Side-chain replacements in a minibinder against a multi-ubiquitin domain-containing protein

The target was a multi-ubiquitin domain-containing protein from Actinomycetes, possibly a single domain of it.

Target sequence: MPISDRLTITIDDNRYTTTDSDHTAGALLRLAGRDPKIFDLFLIAKNGVEEKIKDGQIIDLKDGKRFRSRQRVRFTIDGEPFRTYDDDQTAADLLRLAGMSPTVYDLARVGSSAPFTADEIVIIVDGDEFVTAKHVGGVA

Starting binder sequence: QPESPAESIARFARAYGFALARGARRFLERYGDLLSPEDRSALERRARELEEEEARRSGRRSRRSQ

Computed backbone of the complex, before any changes:
Amino acid sequence: MPISDRLTITIDDNRYTTTDSDHTAGALLRLAGRDPKIFDLFLIAKNGVEEKIKDGQIIDLKDGKRFRSRQRVRFTIDGEPFRTYDDDQTAADLLRLAGMSPTVYDLARVGSSAPFTADEIVIIVDGDEFVTAKHVGGVA
Amino acid sequence: QPESPAESIARFARAYGFALARGARRFLERYGDLLSPEDRSALERRARELEEEEARRSGRRSRRSQ
Repeated sequence: MPISDRLTITIDDNRYTTTDSDHTAGALLRLAGRDPKIFDLFLIAKNGVEEKIKDGQIIDLKDGKRFRSRQRVRFTIDGEPFRTYDDDQTAADLLRLAGMSPTVYDLARVGSSAPFTADEIVIIVDGDEFVTAKHVGGVA
Repeated sequence: QPESPAESIARFARAYGFALARGARRFLERYGDLLSPEDRSALERRARELEEEEARRSGRRSRRSQ
């Protein structure tokens, strides 16, 4: 059998070859050396838009398909779990993710000396715990 | 003069104006054993107050005790 049955794909701009045309996201993540428990896989469309591969979706591999792996960062806000691929977000964006207006509420990392300002960049570490409070303008 | 982690948690529990009962309750679950009995009781009272406020806003009746 000639080698022409092999498919070449890219994951995170690196080339990989396989003879199997059916893959899960987990299989492709493992091929790229990523732990599927903490990474998700995205298909990169021709226009550059990334589309997440759903859990359980079987990918029909074709030669030249491009993928991106992204690490999930897990955190809580008021005990509610969240996940993101973007570990540097403003406090206002995190509040909006929790369904809370940044004009009414403040966000704090548990144990911190002060809440974040709304436009402050929060660097989210996996396992971070945040809580909300009502914004108390003018209180010393 | 940095606070110890336990001191920071206790100060946070006393000073932070938790917006949601769930936030206060999850804090108590995670950190309640690091608090003095007084601080724990105060936060438990605050969590109950938040639960009652939230039930009133959602139109739900307060839970009956048996």

Every structure and outcome here was predicted, and none rests on measurement.

The first round applied R11K+F12R+L20F to the starting binder, the initial baseline. Arg11 had hydrogen-bonded to the backbone of target Gly111 and Ser112, Phe12 had rested on target residues 108–111 and Val131, and Leu20 on target Asp78 and Met100. The prediction was a large regression from the baseline. No reliable binding mode emerged. Placing a charge against a largely nonpolar patch may have hurt, though no single replacement could be blamed.

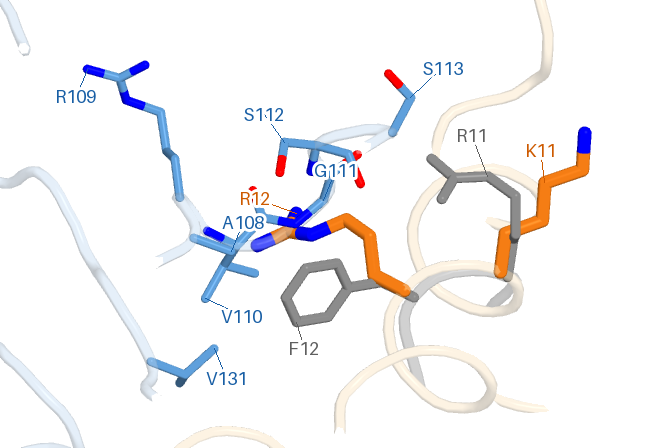
F12R and R11K overlaid on the earlier pose near target Ala108–Ser113 and Val131, with old side chains gray, new ones orange and target residues blue. Throughout, dashed lines are the polar contacts of just the one model drawn; the description keeps to bonds found in a majority of the models.

The next round combined F18N+A19R+L20F. Besides the Leu20 contacts, this binder loop had touched target Val131 through Phe18, and target Tyr105, Thr132 and Ala133 through Ala19, whose backbone hydrogen-bonded to that of Thr132. The variant's predicted engagement with the target faded sharply. Its placement was uncertain, perhaps because arginine crowded the close backbone pairing.

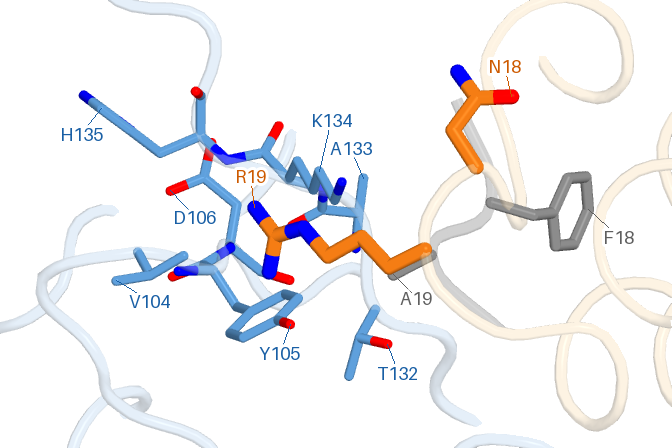
A19R and F18N overlaid on the earlier pose near target Tyr105, Thr132 and Ala133.

L20P replaced only the leucine lying against target Asp78 and Met100. Relative to the baseline, the computed outcome was a heavy loss. The model settled on no clear complex. Proline restricts the backbone and lacks an amide hydrogen, so it probably distorted the loop.

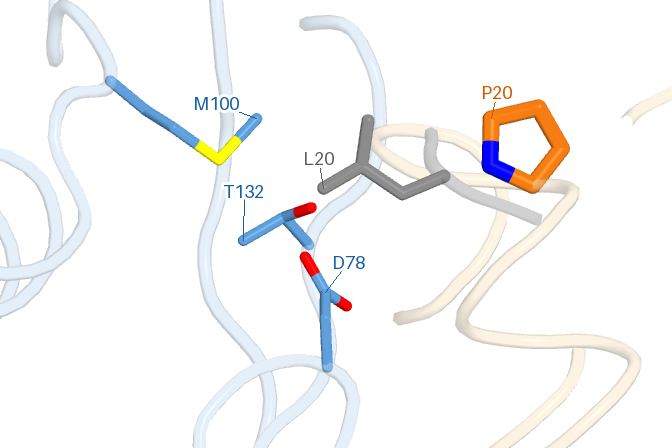
L20P overlaid on the earlier pose near target Asp78, Met100 and Thr132.

P37D altered a residue in the binder's third helix that had no lasting contact with the target. Essentially no change was predicted, and it was not kept. The aspartate also stayed clear of the interface, which probably explained the indifference.

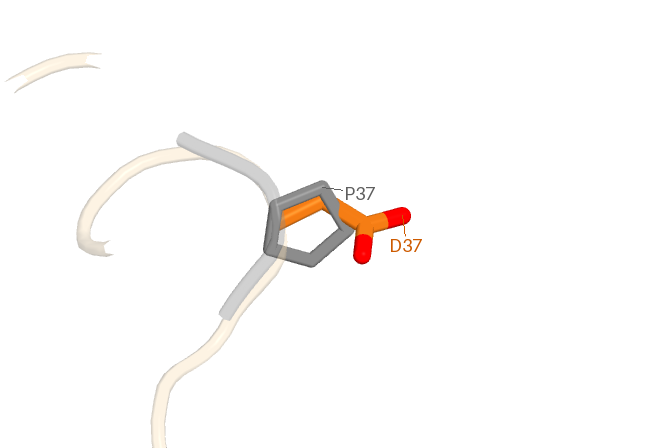
P37D, with no target residue near enough to show.

R26L replaced an arginine in the binder's second helix that had leaned on target Gly79. Modelled engagement weakened greatly. No dependable pose remained. Leucine may have been too short to reach the target, although that one contact hardly explained so large an effect.

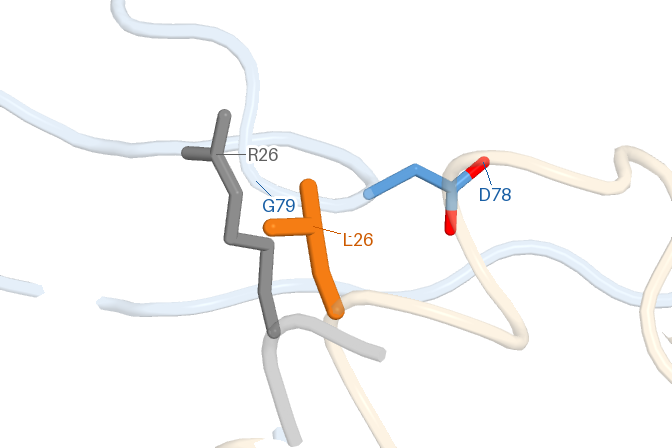
R26L beside target Asp78 and Gly79.

F12E changed the first-helix phenylalanine that covered target residues 108–111 and Val131. The predicted result was a severe loss against the baseline. The binder could not be placed with confidence. A carboxylate is costly to strip of water, and this patch probably offered little in return.

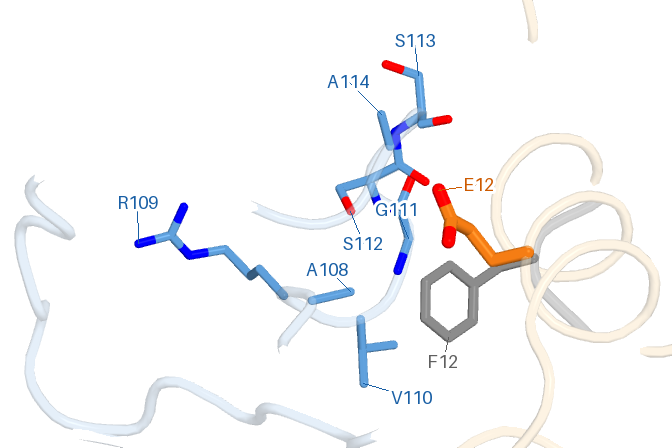
F12E overlaid on the earlier pose near target Ala108–Ala114.

S41A changed another third-helix residue of the binder without a steady target contact. The variant was computed to be level with the baseline, which was retained. Alanine made no regular contact either, so its preference for helices apparently mattered little here.

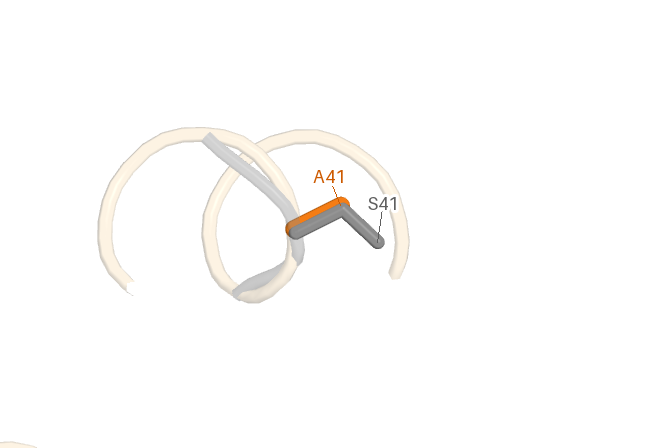
S41A, with no target residue within drawing range.

R26W returned to the binder arginine beside target Gly79. Predicted engagement strengthened, and the variant became the baseline. Trp26 kept that contact and added target Asp78, Val110, Glu129 and Val131, while binder Leu20 lost touch with Asp78. The broad indole probably bridged the target's Asp78–Gly79 loop and its two valines, a span that leucine, though also hydrophobic, seemed too small to cover.

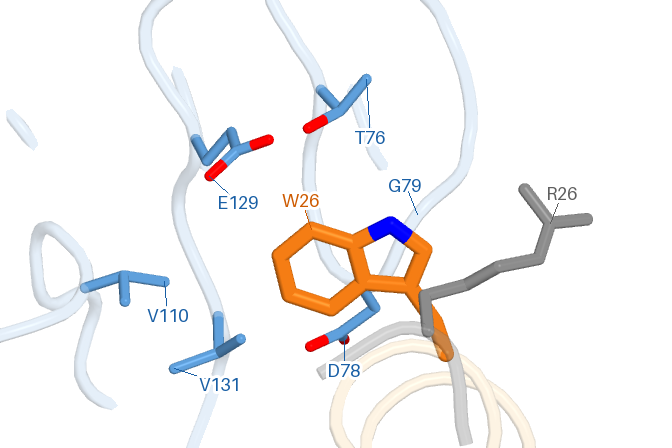
R26W among target Asp78, Gly79, Val110, Glu129 and Val131.

The following round introduced Y16A+F18H+R22K. Binder Tyr16 had lain on target Ala108 and residues 131–133, hydrogen-bonding to the backbone of Val131 and Ala133. Phe18 had touched Val131, and Arg22 had bonded to the backbone of target Asp78 and formed a salt bridge with target Glu80. The computed outcome was a large loss. No convincing arrangement was found. Removing the tyrosine ring was a plausible cause, but it was not tested alone.

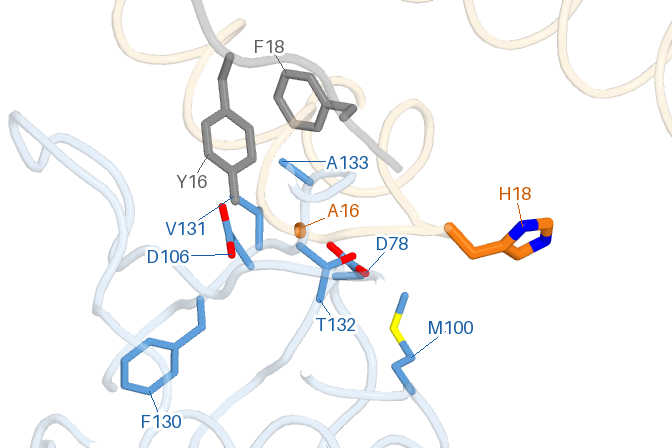
Y16A and F18H overlaid on the earlier pose near target Val131, Thr132 and Ala133.

F12R+F27Y+R30Y paired replacement of Phe12, on the target's nonpolar patch, with two changes in the binder's second helix. Phe27 had grazed target Val110, and Arg30 had formed a salt bridge with target Glu129. The prediction fell far below the baseline. The pose was unresolved. Charge at position 12 was again suspect, but tyrosine at 30 could not have preserved the ion pair either.

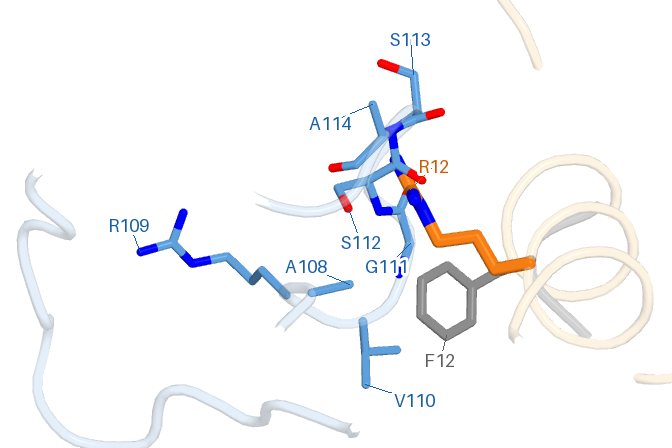
F12R overlaid on the earlier pose near target Ala108–Ala114.

I9R+F12M+Y31F also changed Phe12 on that patch. Binder Ile9 had only brushed target Val110 and Gly111, while Tyr31 had rested on Val110 and hydrogen-bonded to target Glu129. Engagement was predicted to drop steeply. No trustworthy complex formed. Losing the tyrosine hydroxyl or adding a charge near Val110 could have contributed, but the effects were inseparable.

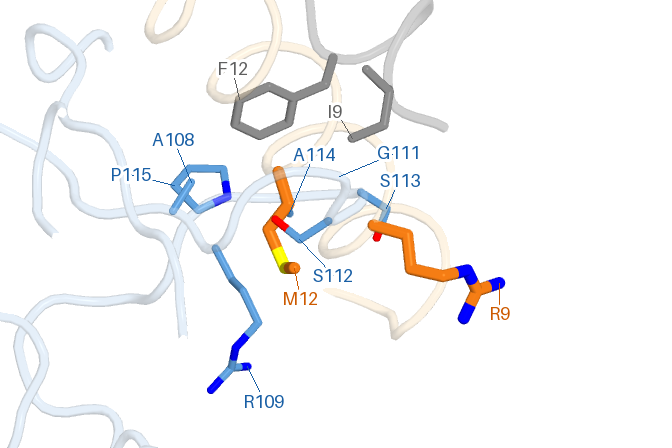
F12M and I9R overlaid on the earlier pose near target Ala108, Arg109 and Gly111.

S8G removed a side chain in the binder's first helix that had just reached target Gly111. The modelled outcome was a gain, and the replacement joined R26W in the baseline. Gly8 made the same marginal contact, so the contacts did not explain the improvement.

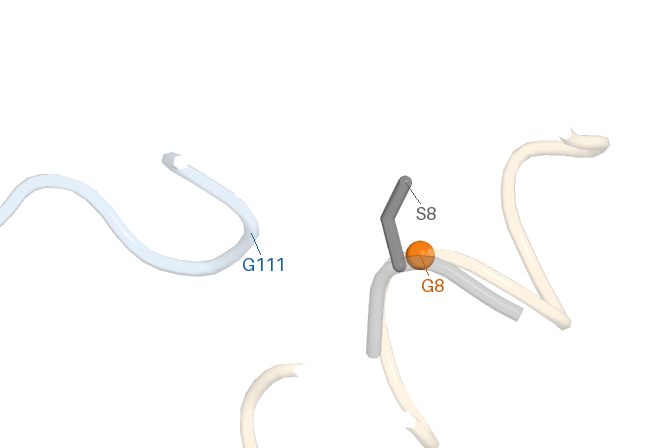
S8G beside target Gly111.

F18M+A19W+G23H came next. Binder Phe18 had touched target Val131, Ala19 had paired with the backbone of target Thr132, and Gly23 had skimmed target Asp78. A major regression from the baseline was predicted. The binder's position became uncertain. As with A19R, extra bulk may have forced the paired backbones apart, although neither replacement was examined alone.

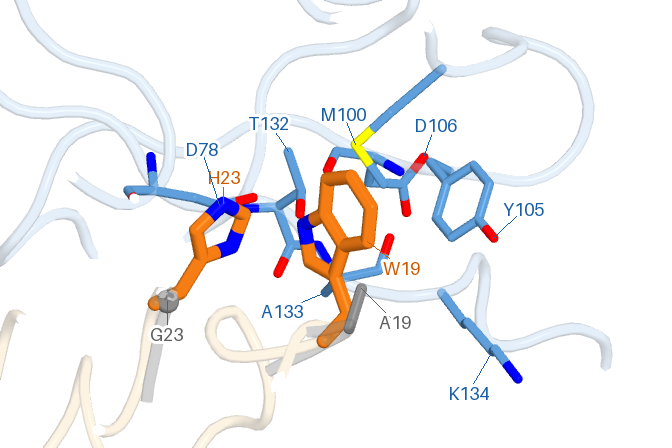
A19W and G23H overlaid on the earlier pose near target Asp78, Tyr105, Thr132 and Ala133.

F12M+Y16W+L20R changed three contacting binder residues. Phe12 had covered target residues 108–111 and Val131, Tyr16 had lain on target Ala108 and residues 131–133, and Leu20 by then touched only target Met100. Computed engagement increased, and all three entered the baseline.

Met12 covered less of the target, keeping Val110, Gly111 and Val131. Trp16 extended to target Leu107 and Pro115, and exchanged the tyrosine's hydrogen bonds for one to the Thr132 backbone. Arg20 touched Met100 and Asp78 and formed salt bridges with target Asp78 and Glu80. Binder Arg22 lost its own bridge to Glu80 but settled against Asp78, and binder Arg11 gained target Ser113. Wider aromatic coverage and complementary charge were both plausible contributors, though neither was isolated. Methionine at 12 was evidently tolerated in this setting.

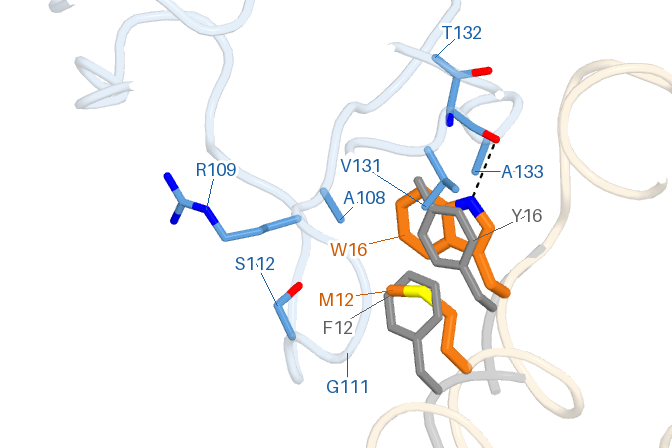
Y16W and F12M near target Ala108, Gly111 and Val131–Ala133.

G8S+R20P+W26R restored two starting residues and put proline in the binder loop. Gly8 had grazed target Gly111, Arg20 had paired with target Asp78 and Glu80, and Trp26 had spanned target Gly79 and the two valines. The predicted outcome was a large loss against the baseline. No credible pose survived. Proline was the likeliest cause, since it had been disruptive alone and the other two residues had supported the starting complex.

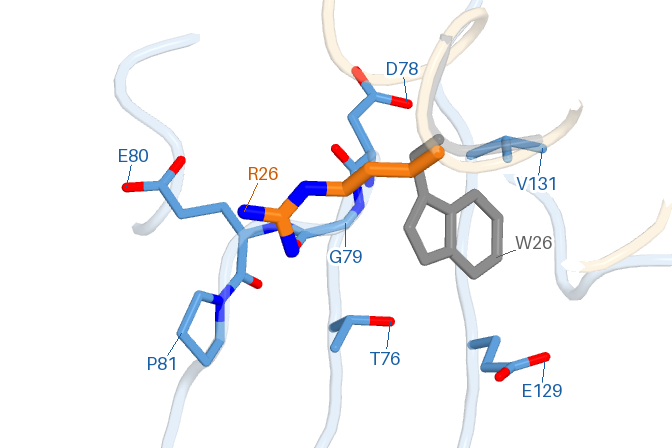
W26R overlaid on the earlier pose near target Asp78, Gly79, Glu129 and Val131.

M12R+R22Y+W26L replaced binder Met12 on the nonpolar patch, Arg22 beside target Asp78 and Glu80, and the bridging Trp26. The variant was predicted to rank far below the baseline. Its binding mode was undefined. This agreed with earlier setbacks involving charge at 12 and leucine at 26, but left the contribution of Tyr22 unknown.

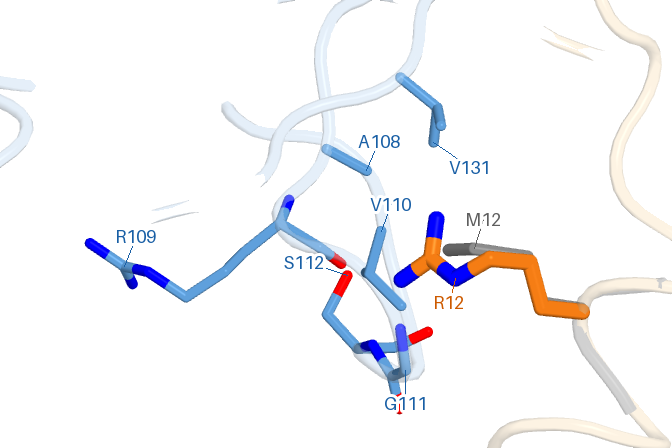
M12R overlaid on the earlier pose near target Ala108–Ser112 and Val131.

The best design carried S8G+F12M+Y16W+L20R+R26W. It had a confidently modelled interface and was predicted to bind far better than the starting binder.

Final binder sequence: QPESPAEGIARMARAWGFARARGARWFLERYGDLLSPEDRSALERRARELEEEEARRSGRRSRRSQ

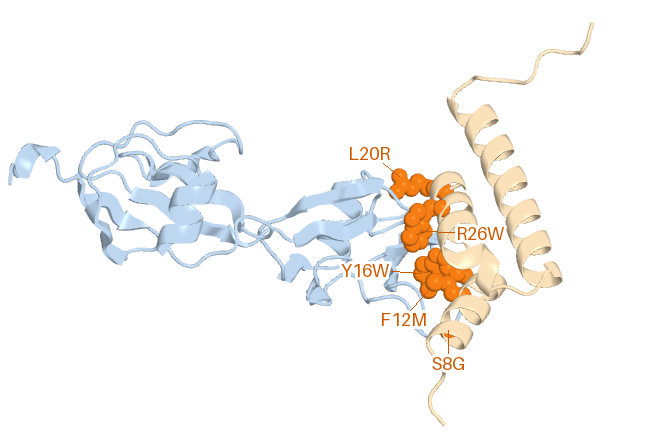
The final complex, with the target pale blue, the binder pale orange and side chains that differ from the start as orange spheres.

The predictions favored broad nonpolar coverage of the target around Ala108, Val110 and Val131. On the binder, that meant methionine or phenylalanine at 12, a large aromatic at 16 and tryptophan at 26, supported by Phe18 and Phe27. A small Ala19 accompanied backbone pairing with target Thr132, and glycine was preferred to serine at 8 for unclear reasons.

The favored design also met the target's acidic residues with polar partners: Arg20 and Arg22 at Asp78 and Glu80, and Arg30 and Tyr31 at Glu129. Binder Arg11 bonded to the backbone of target Gly111 and Ser112. The individual worth of these contacts remained untested.

The clearest things to avoid, by prediction, were glutamate at binder position 12, proline at 20 and leucine at 26. Arginine at 12 and bulk at 19 were disfavored only within combinations, and the two third-helix replacements made no appreciable difference.